Improving a minibinder against a Crp/Fnr family regulator

The target is a Crp/Fnr family transcriptional regulator from an Anaerolineae bacterium.

Target sequence: MTMSTIEKVLFLKTVPLFEQLHSEELVGVAQIAHQVLIRANQTFVEQGDRSEALFIIVAGEANAVIKHVGQVSRVGPKSTIGDIAIVSDGPHSSSYVSTTDITALKIDYDDFWALMNEQPKISFGIIKVLVHHLNVVIEKLQMQQPSRRGLTNMPLDIWNALEQLS

Starting binder: TYEEVLELIDIVIKLLKMYFKKNGKKGKNEDVYKKAKKALEKAKKEYEDLADFAEEDEDDDDKKKKKKKKDDKKKS

Structure prediction before any mutation:
């Protein structure tokens, strides 16, 4: 089944990484997103490798696996794979192994960064999502290690100021 | 984990830098981005110190010997 551009936009609207983007920006993402099929039982992202693409699962499931730890999560539709590695320009922190056939949207590294540079609204929308994620991780750390609770005056105030810019 | 915080801080700084470069250095926008970057860098240092302190308390004895104490000198 091959997704039309409109079907890609409607699907991408449901993906957390792009939740701050409007349909106009999502058309740009859809135009560089290529549908691929990944057969079951394939490692399609390898821990330690540099990111060459971002994958967004449309259908199917995969396991995230970390060396010496094992399976750490299962991912399915609307999950983004390799989003941290592609933005950080660093190695993948996990391997991903398909457990079913996967239909995914693949965005190549060069195309992703070209889009980010050309359309500042896309980059700002992704910044908002990542700052929110940062706050969530900080909050979890404070709950798990309460002896360091006095550090809760983090960049949260700065984030609120940044949101007022647009 | 502390490593997750550090990675996310670096990513946000990188993306803010790119966004600022594209949207120019116009008045209060530049000032807000500059303040946000400075605050994130300060937080990064603080979490680096926390990560080092927490690592000293872990059960990984081999790593403890090689780490040495590098606490106070790295606060700035």
């Amino acid at each position: 089944m091959t997704m039309s551009t409109i079907e890609k936009v409607l699907f991408l609207k449901t993906v957390p990484l792009f939740e701050q983007l409007h349909s106009e920006e999502l058309v740009g993402v859809a135009q560089i997103a290529h549908q691929v099929l990944i057969r079951a039982n394939q490692t399609f992202v390898e821990q330690g490798d540099r990111s060459e693409a971002l994958f967004i699962i449309v259908a199917g499931e995969a396991n995230a696996v970390i060396k010496h730890v094992g399976q750490v999560s299962r991912v399915g539709p609307k999950s983004t794979i390799g989003d941290i590695a592609i933005v950080s320009d660093g190695p993948h922190s996990s391997s991903y192994v398909s457990t079913t056939d996967i239909t995914a949207l693949k965005i190549d590294y060069d195309d992703f960064w070209a889009l980010m540079n050309e359309q500042p609204k896309i980059s700002f929308g992704i910044i908002k999502v990542l700052v929110h994620h940062l706050n969530v991780v900080i909050e979890k750390l404070q709950m798990q290690q309460p002896s360091r609770r006095g550090l809760t005056n983090m960049p949260l105030d700065i984030w609120n100021a940044l949101e007022q810019l647009s | 984990t502390y490593e997750e915080v550090l990675e996310l801080i670096d990513i946000v700084i990188k993306l803010l830098k790119m966004y600022f470069k594209k949207n120019g250095k116009k008045g209060k926008n530049e000032d807000v981005y500059k303040k946000a970057k400075k605050a994130l860098e300060k937080a990064k240092k603080e979490y680096e110190d926390l990560a080092d302190f927490a690592e000293e308390d872990e059960d990984d004895d081999d790593k403890k010997k090689k780490k040495k104490k590098k606490d106070d000198k790295k606060k700035s």

Every structure and binding effect here is computed, not measured.

Step 1 is p.Thr1Ser/p.Lys74Tyr, and its predicted consequence is stronger binding. The starting binder cannot be placed reliably on the target, but this one can. Its N-terminal Ser1 grazes target Val137 and Leu141, while Tyr74 in helix 3 finds no lasting partner, so the contacts hardly explain the gain. This becomes the current lead.

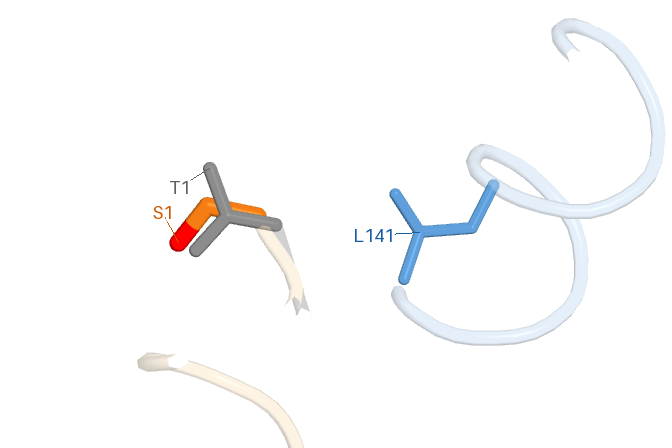
The p.Thr1Ser swap near target Leu141, with the old side chain gray, the new one orange and target residues blue. In every panel, a dashed line is a polar contact in that particular model; some don't hold up in repeat predictions, and the text doesn't count them.

In step 2, p.Ala39Leu/p.Glu46Lys produces far looser predicted binding than the current lead. In binder helix 2, Ala39 rests on target Ile158 and Glu46 on target Leu151. After the swaps, no dependable binding mode emerges. Either the added bulk or the charge reversal could be responsible, and neither is kept.

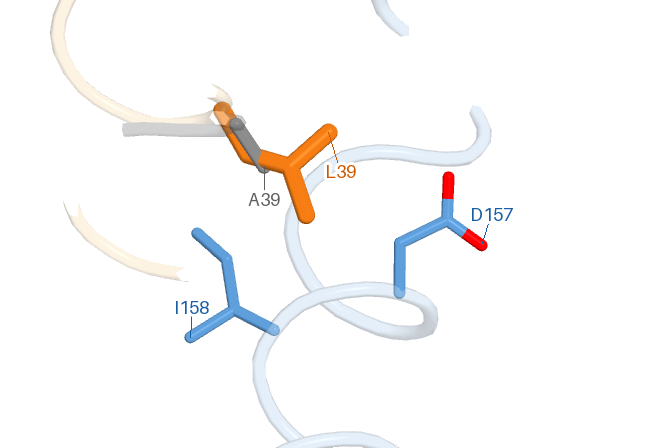
The p.Ala39Leu swap with target Asp157 and Ile158.

Step 3, p.Ile11Ala/p.Met18Phe/p.Lys22Gln/p.Ala43Leu: modelled binding improves. In helix 1, the smaller Ala11 keeps target Val87 but gives up Ile84 and Ser88. Binder Phe18 brings an aromatic ring to methionine's patch of target Trp113, Met116 and Asn117, and Gln22 adds hydrogen bonding to the backbone there. In helix 2, Leu43 meets target Ile138 and Thr152 instead of Met154. All four carry forward, with no way to divide the credit.

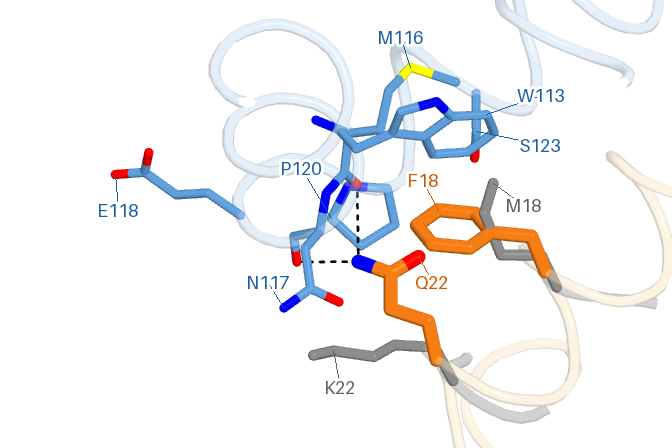
The p.Met18Phe/p.Lys22Gln swaps with target Trp113, Met116 and Asn117.

The expected consequence of step 4, p.Leu8Asn/p.Gln22Met, is weaker binding. Leu8 in binder helix 1 lies against target His133 and Leu134, whereas Asn8 retains only Leu134. Met22 touches target Asn117 and Pro120 but lacks glutamine's hydrogen bonding. Either loss could matter, and the lead stays.

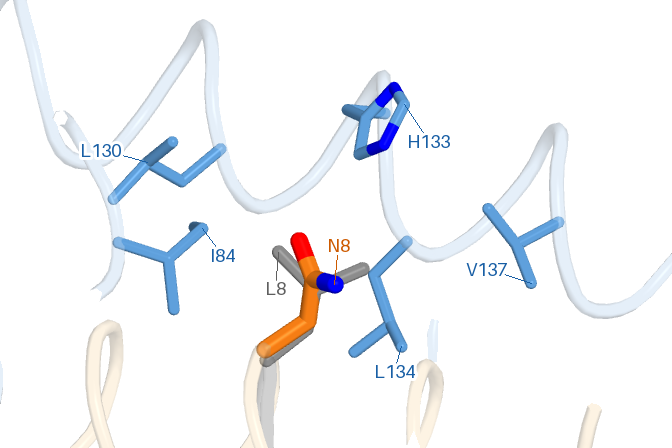
The p.Leu8Asn swap with target His133, Leu134 and Val137.

Compared with the current lead, step 5, p.Glu4Pro/p.Phe18Tyr/p.Asn23His/p.Glu46Ile, gives much looser computed binding. In the lead, Glu4 touches target Val137, Phe18 the Trp113 patch and Asn23 target Pro120, while Glu46 hydrogen-bonds to target Thr152. The variant has no reliable placement and is dropped. Proline may disturb helix 1, but its effect is not isolated.

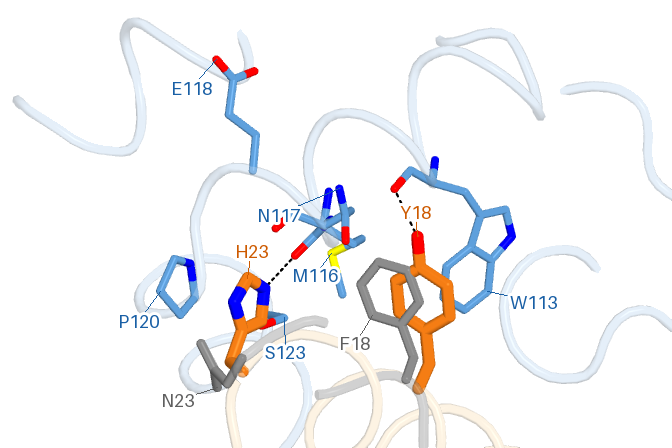
The p.Phe18Tyr/p.Asn23His swaps with target Trp113, Asn117 and Pro120.

Step 6, p.Ser1Gln/p.Phe18Tyr: predicted binding deteriorates. Gln1 only brushes target Leu141, while Tyr18 keeps target Trp113 and Asn117 but loses Met116. Since binder position 1 is peripheral, the likelier cause is a hydroxyl on a ring facing a largely nonpolar patch. Both swaps are discarded.

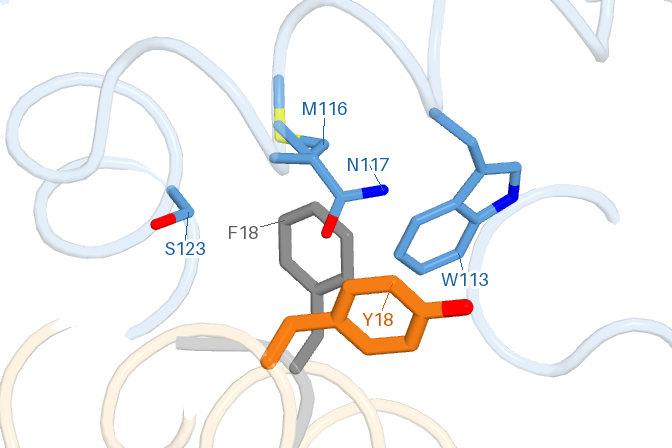
The p.Phe18Tyr swap with target Trp113, Met116 and Asn117.

For step 7, p.Glu7Phe/p.Tyr19Phe/p.Leu43Tyr/p.Leu50Ile, the modelled consequence is greatly weakened binding. Phe7 settles against target Ser93, Phe19 adds target Leu165, and Tyr43 hydrogen-bonds to the target backbone at Thr152 and Met154. However, position 43 leaves target Ile138, as does binder Val5, and position 50 leaves target Arg148. The new contacts apparently cannot replace the old, and the lead stands.

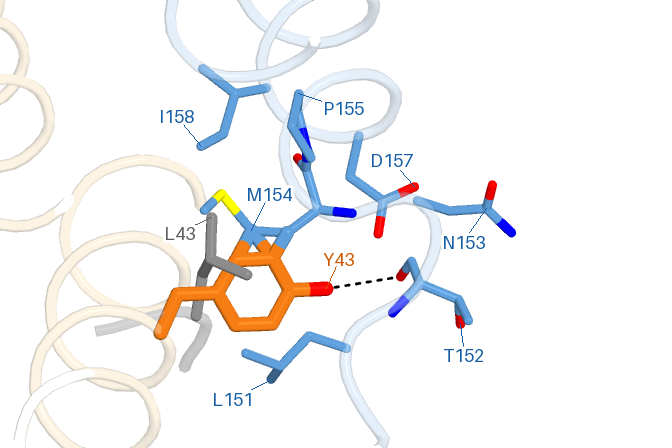
The p.Leu43Tyr swap with target Thr152, Met154 and Pro155.

In step 8, p.Glu4Asp/p.Leu8Arg/p.Ala11Gln/p.Ala36Ser produces far looser expected binding. In the lead, Glu4 meets target Val137, Leu8 target His133 and Leu134, and Ala11 target Val87, while Ala36 has no regular partner. The variant fails to dock convincingly and is set aside. Burying arginine's charge is one plausible cost.

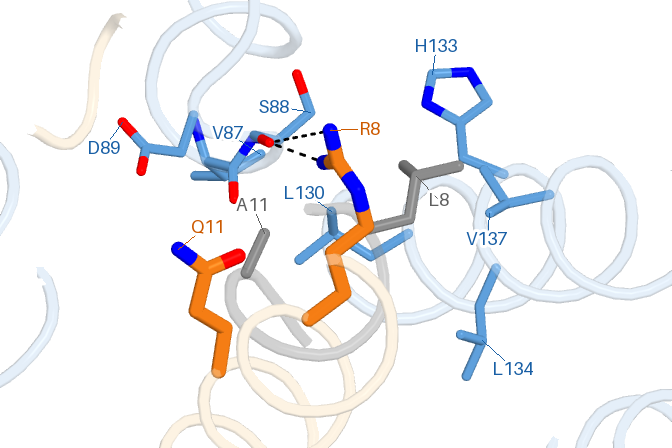
The p.Leu8Arg/p.Ala11Gln swaps with target Val87, His133 and Leu134.

Step 9, p.Ala39Leu: computed binding improves over the current lead. Alanine reaches only target Ile158, whereas leucine also covers Met154 and Asp157, probably filling spare room. Binder Glu46 loses its hydrogen bond to target Thr152, yet the swap is kept. This casts suspicion on p.Glu46Lys in step 2, although the surrounding sequence has changed since.

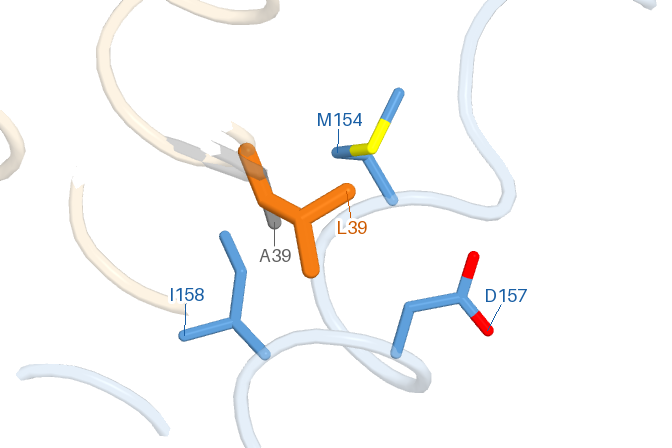
The p.Ala39Leu swap with target Met154, Asp157 and Ile158.

The predicted consequence of step 10, p.Leu15Phe/p.Ala36Glu, is much weaker binding. Leu15, in binder helix 1, sits among target Val87, Trp113, Ile126 and Ile127. Phenylalanine reaches further, to target Phe112, Met116 and Leu130, but loses Trp113 and may crowd the site. Binder Glu36 lands near target Asp157, where like charges should repel. Neither swap survives.

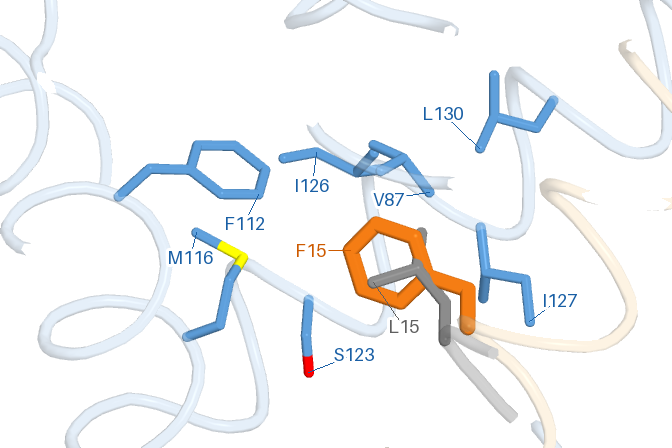
The p.Leu15Phe swap with target Val87, Phe112, Ile126 and Ile127.

Against the current lead, step 11, p.Leu8Glu/p.Lys14Leu/p.Leu15Asp/p.Val32Ala, yields far looser modelled binding. Acids replace both leucines facing the target's hydrophobic surface. The swaps also remove the lysine that hydrogen-bonds to target Ser88's backbone and shrink the valine touching target Ala161 and Leu165. No trustworthy complex results, plausibly because charges are costly to bury, and the lead is unchanged.

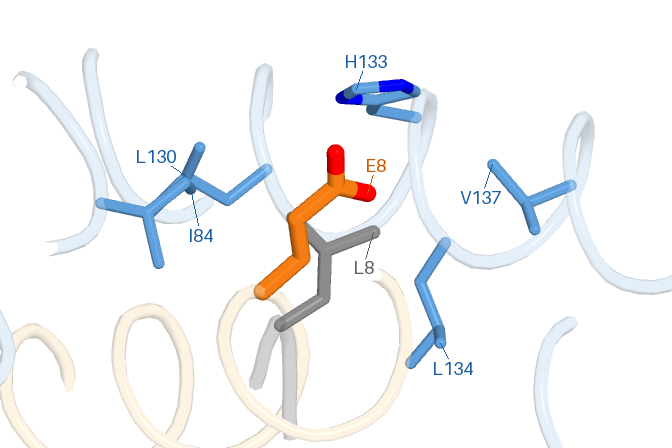
The p.Leu8Glu swap, overlaid on the earlier design's pose, with target Ile84, His133 and Leu134.

Step 12, p.Lys14His/p.Asn29Gln: predicted binding improves greatly. His14 in helix 1 hydrogen-bonds to the target backbone at Val87 instead of Ser88 and adds contact with Trp113. Gln29 in helix 2 stays on target Leu165, while its neighbour Lys28 gains a hydrogen bond to target Gln164's backbone. Either site could drive the gain, and both swaps join the lead.

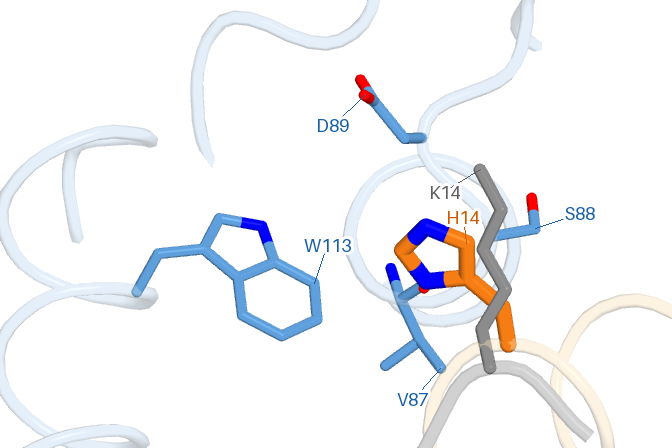
The p.Lys14His swap with target Val87, Ser88 and Trp113.

For step 13, p.Leu15Ala/p.Val32Asn, the computed consequence is weaker binding. Of leucine's target partners, Ala15 keeps only Ile127, probably leaving a hollow. Asn32 in helix 2 hydrogen-bonds to target Gln164 but gives up Ala161 and Leu162. The lead keeps its leucine and valine.

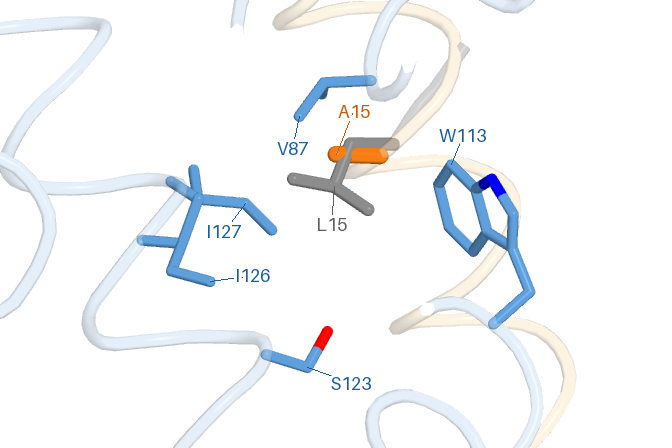
The p.Leu15Ala swap with target Val87, Trp113, Ile126 and Ile127.

In step 14, p.Lys70Met produces roughly equivalent predicted binding. Neither side chain at this helix 3 position engages the target consistently, which fits the lack of effect. The swap is not adopted.

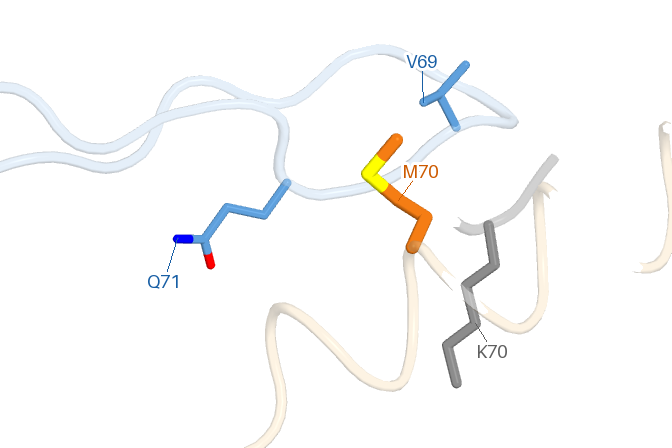
The p.Lys70Met swap, with the old binder overlaid on the new pose, and target Val69 and Gln71.

Step 15, p.Leu8Phe/p.Leu40Arg: expected binding deteriorates sharply. Phe8 gains target Ile84 and Leu130 but loses Val137. In helix 2, Arg40 abandons leucine's contact with target Ile158 and finds no stable replacement. Binder Leu15, Tyr19 and Phe20 also shed contacts, suggesting a shifted fit that either swap could cause. Both are rejected.

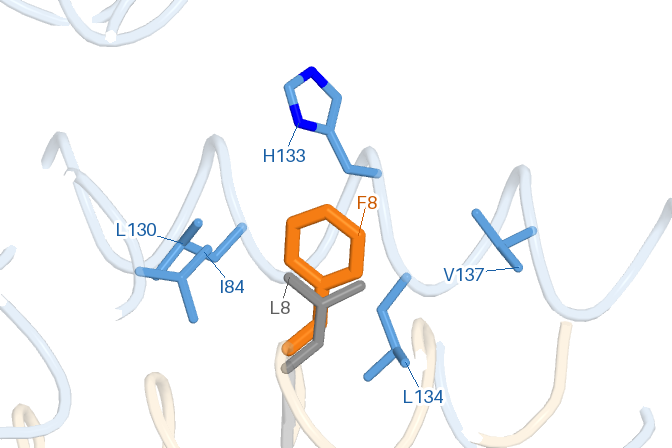
The p.Leu8Phe swap with target Ile84, Leu130, His133 and Leu134.

The best design overall comes from step 12, with a confidently modelled interface and far better predicted binding than the start: SYEEVLELIDAVIHLLKFYFKQNGKKGKQEDVYKKAKKLLEKLKKEYEDLADFAEEDEDDDDKKKKKKKKDDKYKS

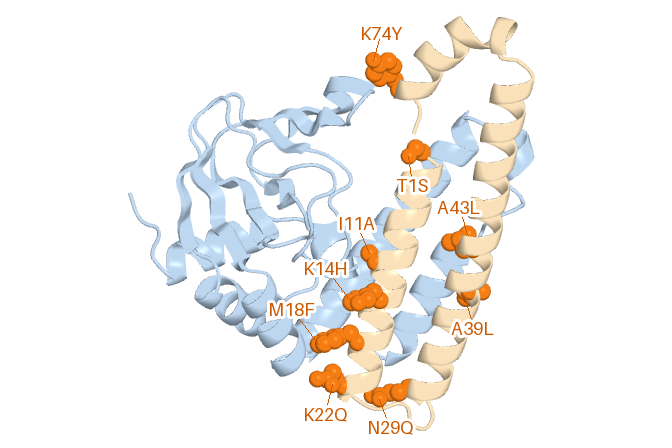
The final complex, with the target pale blue, the binder pale orange and side chains that differ from the start as orange spheres.

The predictions favor two binder helices laid against the target's mostly hydrophobic helical surface. On helix 1, that means medium aliphatic side chains at positions 5, 8, 12 and 15, facing the target from Ile126 to Ile138, and aromatics at 18 and 19, near target Trp113 and Phe124. On helix 2, it means Val32 and leucines at 39, 40 and 43, covering target residues from Met154 to Leu165. Among these, only Leu39 has its benefit shown in isolation. Around this core, the models favor hydrogen-bonding side chains such as binder His14, Gln22 and Lys28, while helix 3 makes no lasting contact.

With the caution that these swaps come in combinations, the predictions argue against polar, charged or bulkier replacements for Leu8 and Leu15, shrinking Leu15, tyrosine at 18, an acid at 36 beside target Asp157, and arginine at 40.